Student: The surface this binder covers is mostly helical, with exposed hydrophobic patches bordered by charged side chains. It belongs to a STAS domain-containing protein from Streptosporangiaceae.

The target sequence is MTDDPPPAPCQETERAPGTPVLLDQSFEHRSLYTLRAALEAHAVRNGLPEGRAADLVLIVHELATNVILHGSGTGRVIMTSDGDMLSCDVIDPEAAAPVVTTPAWRVEPGHGLWIARSLSDRYTVVQGPGGTTVTVGFALPMPGPPPLRLARYDEDGRTTLRLSGPLDQESAAEVAAALRAAVAPERGVVLDLSGMTGWDSSGIVVLVMAQLRVDKTPGATMRLTGLPVEFRRRLDSLSTVLLHYDD

The starting 93-residue minibinder is PSLEERIRRAERRVGRFSPEAQGARAAARLIARLYEVLGEERREEIEELVDALEFILDNFPEETADELAGSLFLKALRDPEYREVYMRYIAGE

The predicted pose of the binder on its target:
Amino acid sequence: MTDDPPPAPCQETERAPGTPVLLDQSFEHRSLYTLRAALEAHAVRNGLPEGRAADLVLIVHELATNVILHGSGTGRVIMTSDGDMLSCDVIDPEAAAPVVTTPAWRVEPGHGLWIARSLSDRYTVVQGPGGTTVTVGFALPMPGPPPLRLARYDEDGRTTLRLSGPLDQESAAEVAAALRAAVAPERGVVLDLSGMTGWDSSGIVVLVMAQLRVDKTPGATMRLTGLPVEFRRRLDSLSTVLLHYDD
Amino acid sequence: PSLEERIRRAERRVGRFSPEAQGARAAARLIARLYEVLGEERREEIEELVDALEFILDNFPEETADELAGSLFLKALRDPEYREVYMRYIAGE
């Protein structure tokens, strides 16, 4: 059942009767580690994959530290779910907050806001006399097979990694780990991208880092094959000679 | 040059970017902190981050470099130990 406290600090977040509140917790610097554990446990329990739960914890931690170090010093986190979206409100109750501020890191644009925009599925900021609320949302996954598949085939002196699915922010860690495991002295690696369904700049960074590692490994090589036309065009537009293609 | 000098140089290069270059600034700052805390234990892996950041800064105009460096930052934070260093750092620890 919804249990509203006296005067709410949040202007945009009003709990409807019957909407489940998964976590409603005040925080200060001393409670950050407890908050992180609670966020992760509730996110995973309510269907967020562990990697996305880690993203949620990172975002909320950064927003909370902004409230602690650069805001009112204490705040509140409310986690809710509507079954399709897991949401966190991070509330700085300080009234009359400045409308225009230098982003977080005091001398740089706010990393917390940048991280929230980069990693969440939905992001809003509401500022007003009742305080500042940042809301981040994470789409809950539909049931189904995982989108990424990596197959490894070892031959004498050569390893082929065949990727089916995306080479993007979500898949980057798994692809990077596979490439790191495959690169060895006196071995060739062929990364077959013919099954690649999508990509982003995180995928490009994975390839750059893998090639830089290959370049420092005696006798190692890496070649890319089967690139979708749009991905090849993107790599060509970057005017780099680092990557090697095998058509 | 030493790994420390390479990191400081990268920070200075990124410092000349516009204030909107949040990805590059985040990456340079994180790599510097990782070196301070984990520079002996995980030196080779941190050097790979430095290699990538230098390549990005050397080979791309500011807007693209910021995008790729931001992705490098987010990739680094997938490592649980690097993420913990970052999270403690921004909390003032």

Tutor: All structures and binding outcomes here are computed, not measured. Each step makes replacements in the baseline, meaning the best binder so far. Contact partners are always target residues.

Student: The first step changes phenylalanine 55 to methionine in helix 2 and arginine 78 to histidine in helix 3. Phe55 rests on the target's Val208 and Leu242, and Arg78 forms a salt bridge with Asp55. Is predicted binding diminished?

Tutor: Yes, diminished. Met55 keeps both partners, but His78 only grazes Asp55. Histidine is mostly uncharged, so the lost salt bridge is a plausible cause, though neither replacement is isolated.

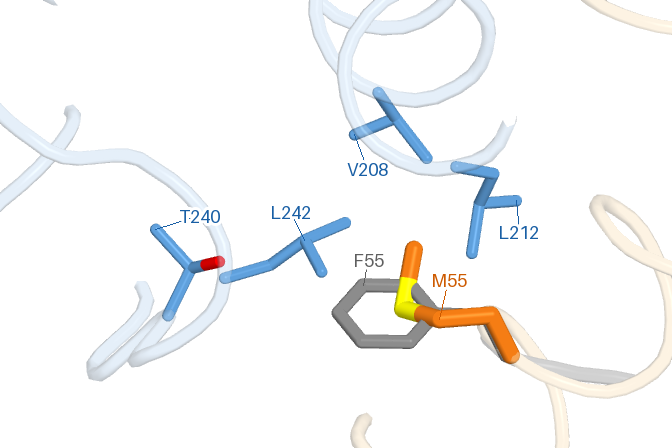
Phenylalanine 55 to methionine near Val208 and Leu242, with the old side chain gray, the new one orange and target residues blue. Only one of the repeated predictions is pictured each time, with dashes for its possible hydrogen bonds; some don't hold up in repeat predictions, and the text doesn't count them.

Student: Next come leucine 49 to glutamine, arginine 88 to lysine and isoleucine 90 to valine. Leu49 brushes Met209; in helix 4, Arg88 brushes Tyr33 and Ile90 lies against His61 and Glu62. Should I expect better or worse binding?

Tutor: Worse; predicted binding drops. Gln49 stays marginal, Lys88 has no stable partner, and Val90 trades His61 for Thr65. Reduced hydrophobic bulk at 49 and 90 may contribute.

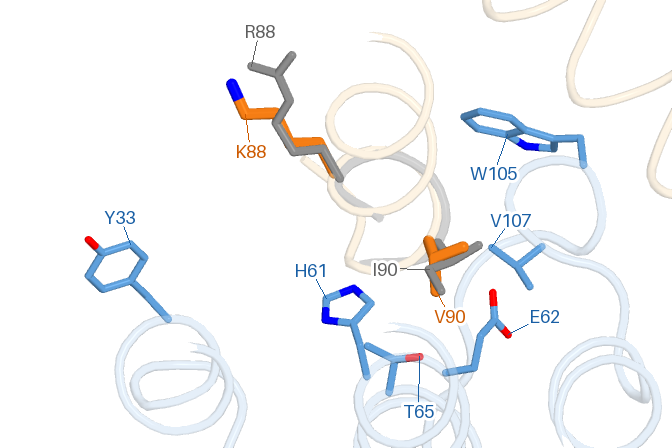
Isoleucine 90 to valine and arginine 88 to lysine, near target Tyr33, His61, Glu62 and Thr65.

Student: What is expected from lysine 75 to leucine, methionine 87 to serine and glutamate 93 to tyrosine? Lys75, in helix 3, touches Met209. Met87 covers Arg36, Val57, Leu58 and His61, and the terminal Glu93 hydrogen-bonds to Tyr33.

Tutor: Binding is likely improved, and all three enter the baseline. Leu75 settles against Ala172, Ala173 and Val206, while Ser87 and Tyr93 make little contact. That nonpolar patch probably suits leucine well enough to outweigh the losses.

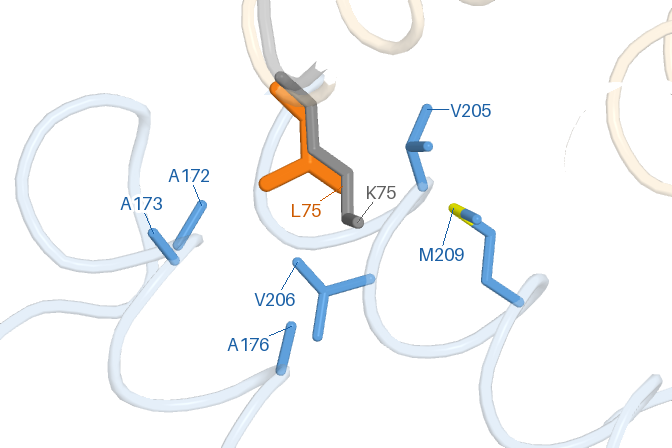
Lysine 75 to leucine, near target Ala172, Ala173, Val206 and Met209.

Student: Take glutamate 67 to tryptophan, phenylalanine 73 to isoleucine and alanine 91 to lysine. In helix 3, Glu67 pairs with Arg234 and hydrogen-bonds to Ser201, while Phe73 meets Trp114 and Ile115. Ala91 touches Glu62. Does modelled binding diminish?

Tutor: It does. Trp67 keeps Ser201 and reaches Ile204 but cannot form the salt bridge. Ile73 only skims Trp114, and Lys91 makes glancing contacts. Losing both a charge pair and aromatic packing could explain it.

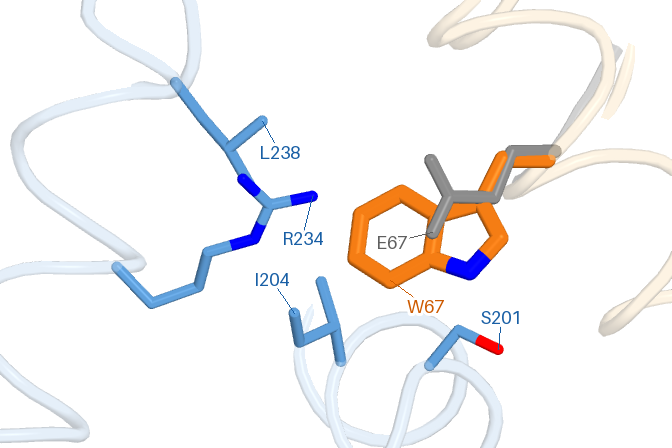
Glutamate 67 to tryptophan, near target Ser201, Ile204 and Arg234.

Student: Suppose I order phenylalanine 55 to methionine, leucine 68 to arginine and arginine 78 to lysine. Phe55 now touches Val208, Leu212 and Leu242, Leu68 in helix 3 covers Ile204 and Val205, and Arg78 pairs with Asp55. Better or worse?

Tutor: Far worse; predicted binding drops sharply. Met55 and Lys78 keep their partners, but Arg68 leaves Val205 and sits near the target's Arg234, which loses its bridge to binder Glu67. A positive charge on a hydrophobic patch, beside another positive charge, is the likeliest problem.

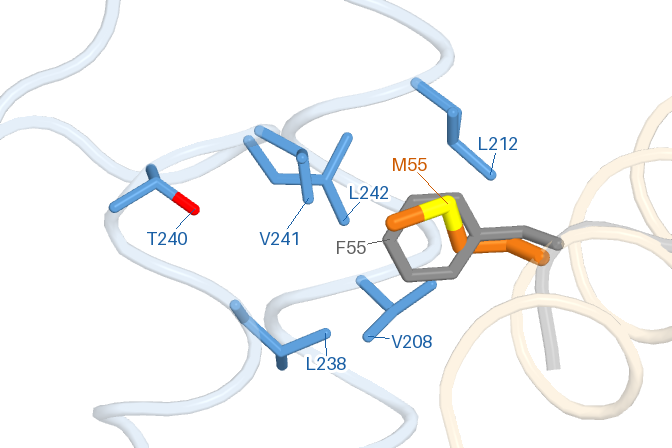
Phenylalanine 55 to methionine, near target Val208, Leu212, Val241 and Leu242.

Student: Give me the outlook for phenylalanine 55 to leucine, serine 71 to tyrosine, glutamate 84 to aspartate and alanine 91 to threonine. Phe55 has those same three partners, Ser71 nestles against Ser201 and Ser202, Glu84 pairs with Arg36, and Ala91 touches Glu62.

Tutor: Likely severely impaired. Leu55 loses Val208, Tyr71 loses the hydrogen bond to Ser202's backbone, Asp84 loses Arg36, and Thr91 shifts to Thr65. Tyrosine may be too bulky there and aspartate too short, but their shares cannot be separated.

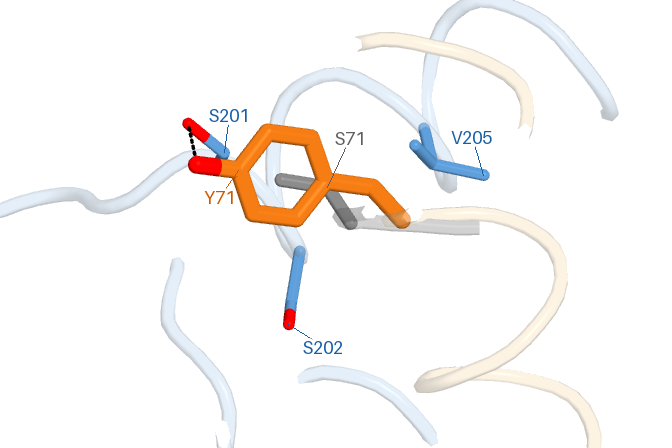
Serine 71 to tyrosine, near target Ser201, Ser202 and Val205.

Student: In helix 2, consider aspartate 51 to glutamate and alanine 52 to aspartate. Asp51 pairs with Lys216, and Ala52 rests on Met209. Is computed binding diminished?

Tutor: Yes, greatly. Both new residues keep the old partners and form bridges to Arg213, which loses its bridge to binder Glu48. The added pairs don't explain the decline; perhaps pressing a carboxylate against the target's Met209 costs more than they return.

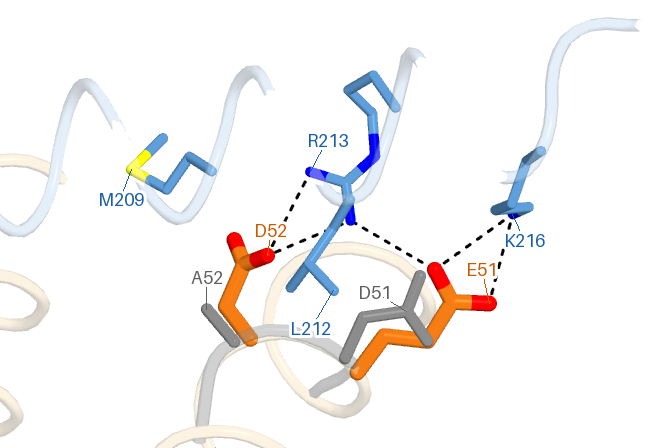
Aspartate 51 to glutamate and alanine 52 to aspartate, near target Met209, Arg213 and Lys216.

Student: The same helix takes alanine 26 to lysine and isoleucine 56 to phenylalanine. Ala26 touches Trp114, while Ile56 has no lasting contact. Is that better or worse than the baseline?

Tutor: Better; predicted binding improves, and both are kept. Lys26 still lies against Trp114, and Phe56 reaches Val205 and Val208. The larger ring plausibly fills hydrophobic space that isoleucine leaves open, although lysine may contribute too.

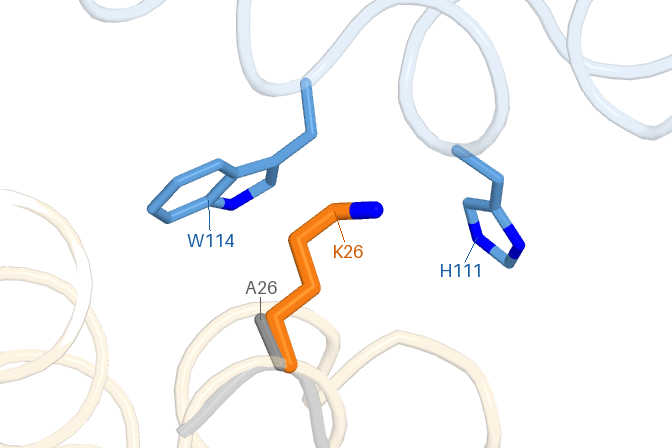
Alanine 26 to lysine, near target His111 and Trp114.

Student: What should I expect from glutamine 22 to tyrosine and leucine 72 to alanine? Gln22 contacts His111 and Trp114, and Leu72 covers Val205 and Met209.

Tutor: Likely comparable binding, so the baseline stands. Tyr22 meets Gly110 and Trp114, while Ala72 scarcely reaches Val205. Binder Lys26 gains a bridge to Glu62, so gains and losses may cancel.

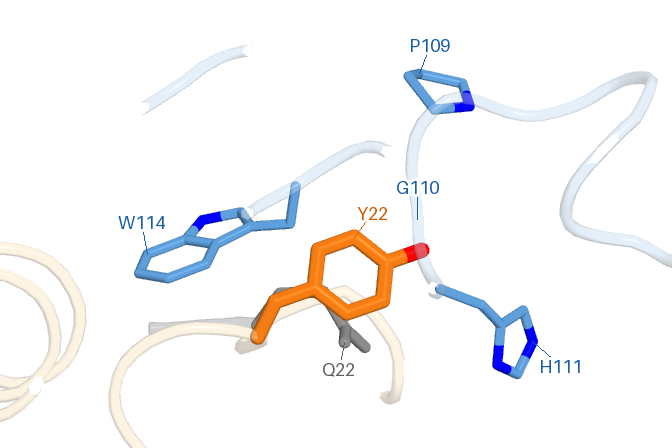
Glutamine 22 to tyrosine, near target Gly110, His111 and Trp114.

Student: Now phenylalanine 60 to alanine, glycine 70 to phenylalanine and serine 87 to methionine. Phe60, in a loop, leans on Leu238, Gly70 grazes Trp114, and Ser87 contacts His61. Is binding predicted to diminish?

Tutor: Yes. Met87 regains its broad contacts, but Ala60 nearly loses Leu238. Phe70 covers Trp114 and Ile115, while binder Phe73 and Leu74 lose Trp114. The new ring may simply displace useful packing.

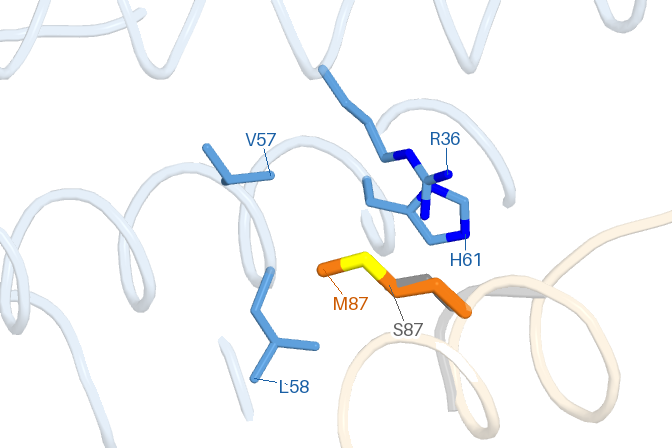
Serine 87 to methionine, near target Arg36, Val57, Leu58 and His61.

Student: I'm weighing glutamate 11 to leucine, arginine 12 to glutamate, serine 71 to alanine and arginine 78 to lysine. The first two, in helix 1, lack stable partners. Ser71 touches Ser201 and Ser202, and Arg78 contacts Asp55 and Ala173. Better or worse?

Tutor: Neither; predicted binding is about the same, and none is kept. Ala71 retains Ser201, and Lys78 retains both partners. A small residue at 71 and a positive charge at 78 seem sufficient here.

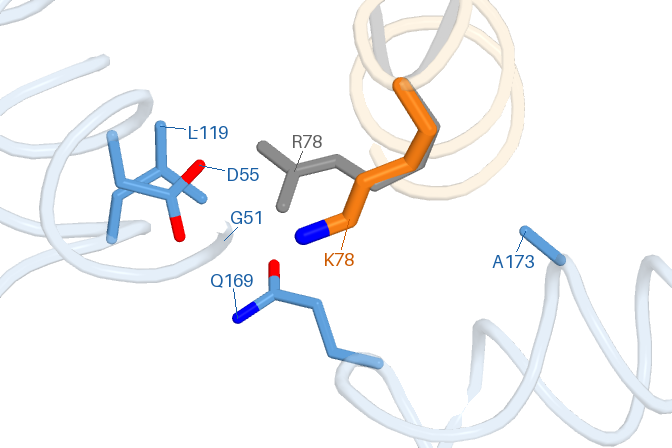
Arginine 78 to lysine, near target Asp55 and Ala173.

Student: What is the forecast for glutamate 47 to aspartate, phenylalanine 60 to isoleucine, glutamate 84 to glycine and tyrosine 93 to glutamine? Glu47 pairs with Lys216, Phe60 touches Leu238, Glu84 engages Tyr33 and Arg36, and Tyr93 now rests on Leu69.

Tutor: Likely impaired. Asp47 keeps its bridge, but Gly84 loses both partners, and Ile60 and Gln93 only brush theirs. Several losses probably add up, and glycine may also loosen helix 4.

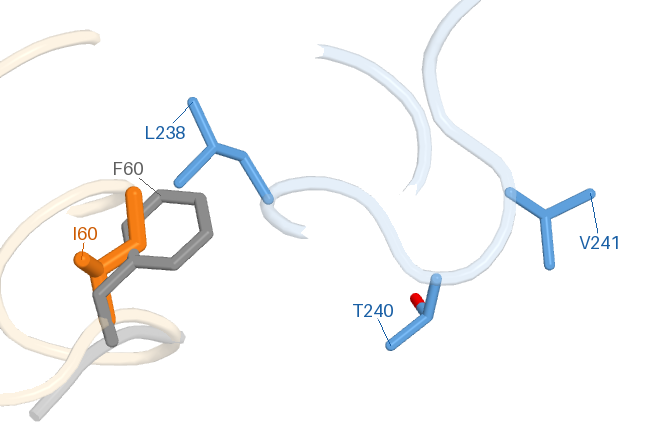
Phenylalanine 60 to isoleucine, near target Leu238, Thr240 and Val241.

Student: In helix 3, take leucine 74 to methionine and arginine 78 to lysine. Leu74 sits against Trp114, Ser118 and Leu119, and Arg78 pairs with Asp55. Is modelled binding diminished?

Tutor: Yes, diminished. Both keep their partners and Met74 adds Gln169, so local contacts don't explain it, though the binder's tail loses its contacts with Leu69 and His70. Since Lys78 also appears in a neutral step, suspicion leans toward methionine.

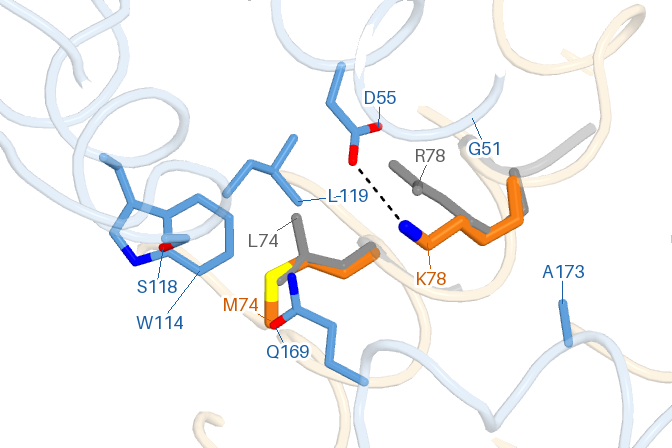
Leucine 74 to methionine and arginine 78 to lysine, near target Asp55, Trp114 and Leu119.

Student: Suppose I order glutamate 48 to arginine and glycine 92 to glutamate. Glu48, in helix 2, bridges Arg180 and Arg213, while Gly92's backbone hydrogen-bonds to Glu62 and His70. Better or worse?

Tutor: Worse; computed binding drops. Arg48 loses both bridges, and Glu92 holds no stable contact. The target's two arginines presumably disfavor a third, and the binder's tail may need glycine's flexibility.

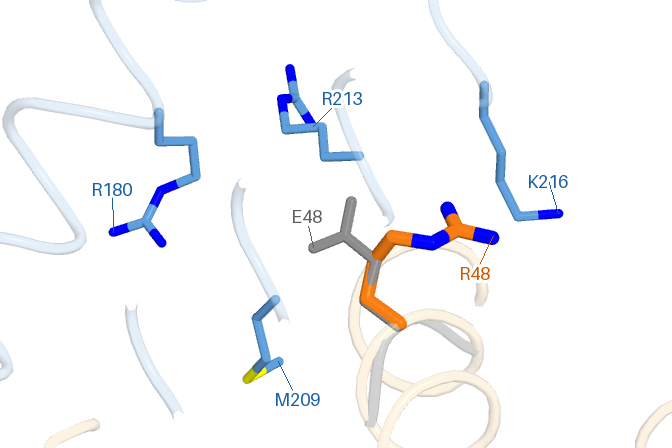
Glutamate 48 to arginine, near target Arg180, Met209 and Arg213.

Student: What is expected from proline 1 to methionine, threonine 64 to aspartate, aspartate 66 to isoleucine and serine 87 to methionine? Pro1 and Asp66 lack stable partners, Thr64 in helix 3 grazes Leu238, and Ser87 touches His61.

Tutor: Binding is likely improved, and all four join the baseline. Met1 and Ile66 stay off the interface, Asp64 bridges to Arg234, and Met87 covers Arg36, Leu58 and His61. Binder Lys26 also pairs with Glu62. The added charge pairs may help; methionine's share is uncertain, since Met87 also appears in an unfavorable step.

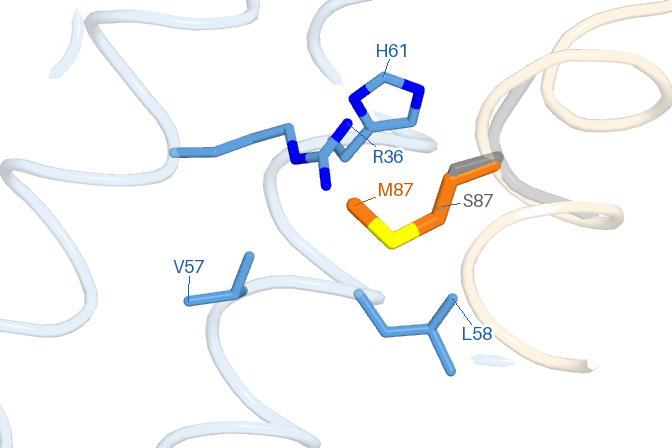
Serine 87 to methionine, near target Arg36, Leu58 and His61.

Student: Consider lysine 26 to proline and glutamate 48 to asparagine. Lys26 pairs with Glu62 and lies along Trp114 and Ile115, while Glu48 bridges Arg180 and Arg213. Is predicted binding diminished?

Tutor: Yes. Pro26 touches only His111, and Asn48 merely skims Met209 and Lys216. The lost salt bridges probably matter, and proline may distort helix 2.

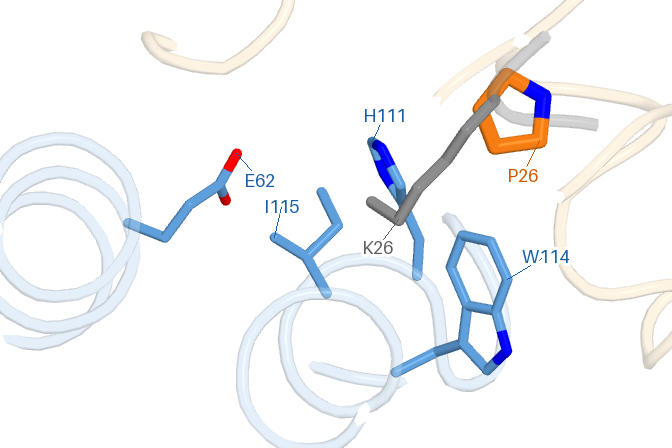
Lysine 26 to proline, near target Glu62, His111, Trp114 and Ile115.

Student: Which design is best overall?

Tutor: The current baseline, carrying Met1, Lys26, Phe56, Asp64, Ile66, Leu75 and Tyr93, with Met87 restored. It is predicted to bind far better than the start, with a confidently modelled interface.

Its sequence is MSLEERIRRAERRVGRFSPEAQGARKAARLIARLYEVLGEERREEIEELVDALEFFLDNFPEEDAIELAGSLFLLALRDPEYREVYMRYIAGY

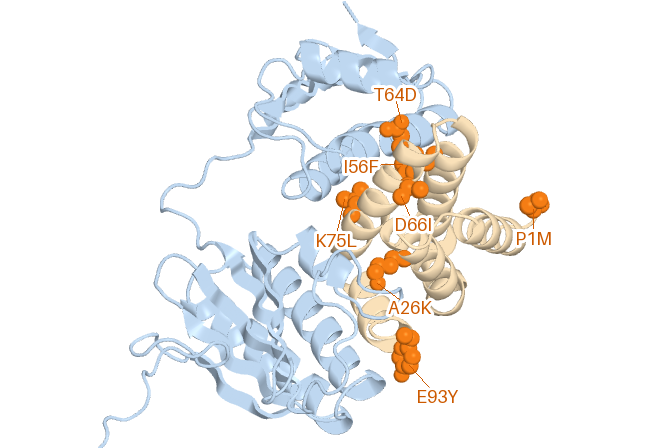
The final complex, with the target pale blue, the binder pale orange and side chains that differ from the start as orange spheres.

Student: So what does this target want from a binder?

Tutor: The replacements come in groups, so lessons about single positions are inferences. The predictions favor hydrophobic cover on two patches. Binder Phe55, Phe56 and Leu68 cover the region around target Val205 and Val208, flanked by binder Phe60 and Leu75. Binder Phe73 and Leu74, with Lys26's long side chain, cover target Trp114.

Around these, they favor complementary charges: acids at binder positions 47, 48 and 51 facing Arg180, Arg213 and Lys216, at 64 and 67 facing Arg234, and glutamate at 84 facing Arg36, with positive residues at 26 and 78 facing Glu62 and Asp55. They also favor keeping 70, 71 and 92 small, and avoiding charge at 52 or 68, arginine at 48 and proline within helix 2.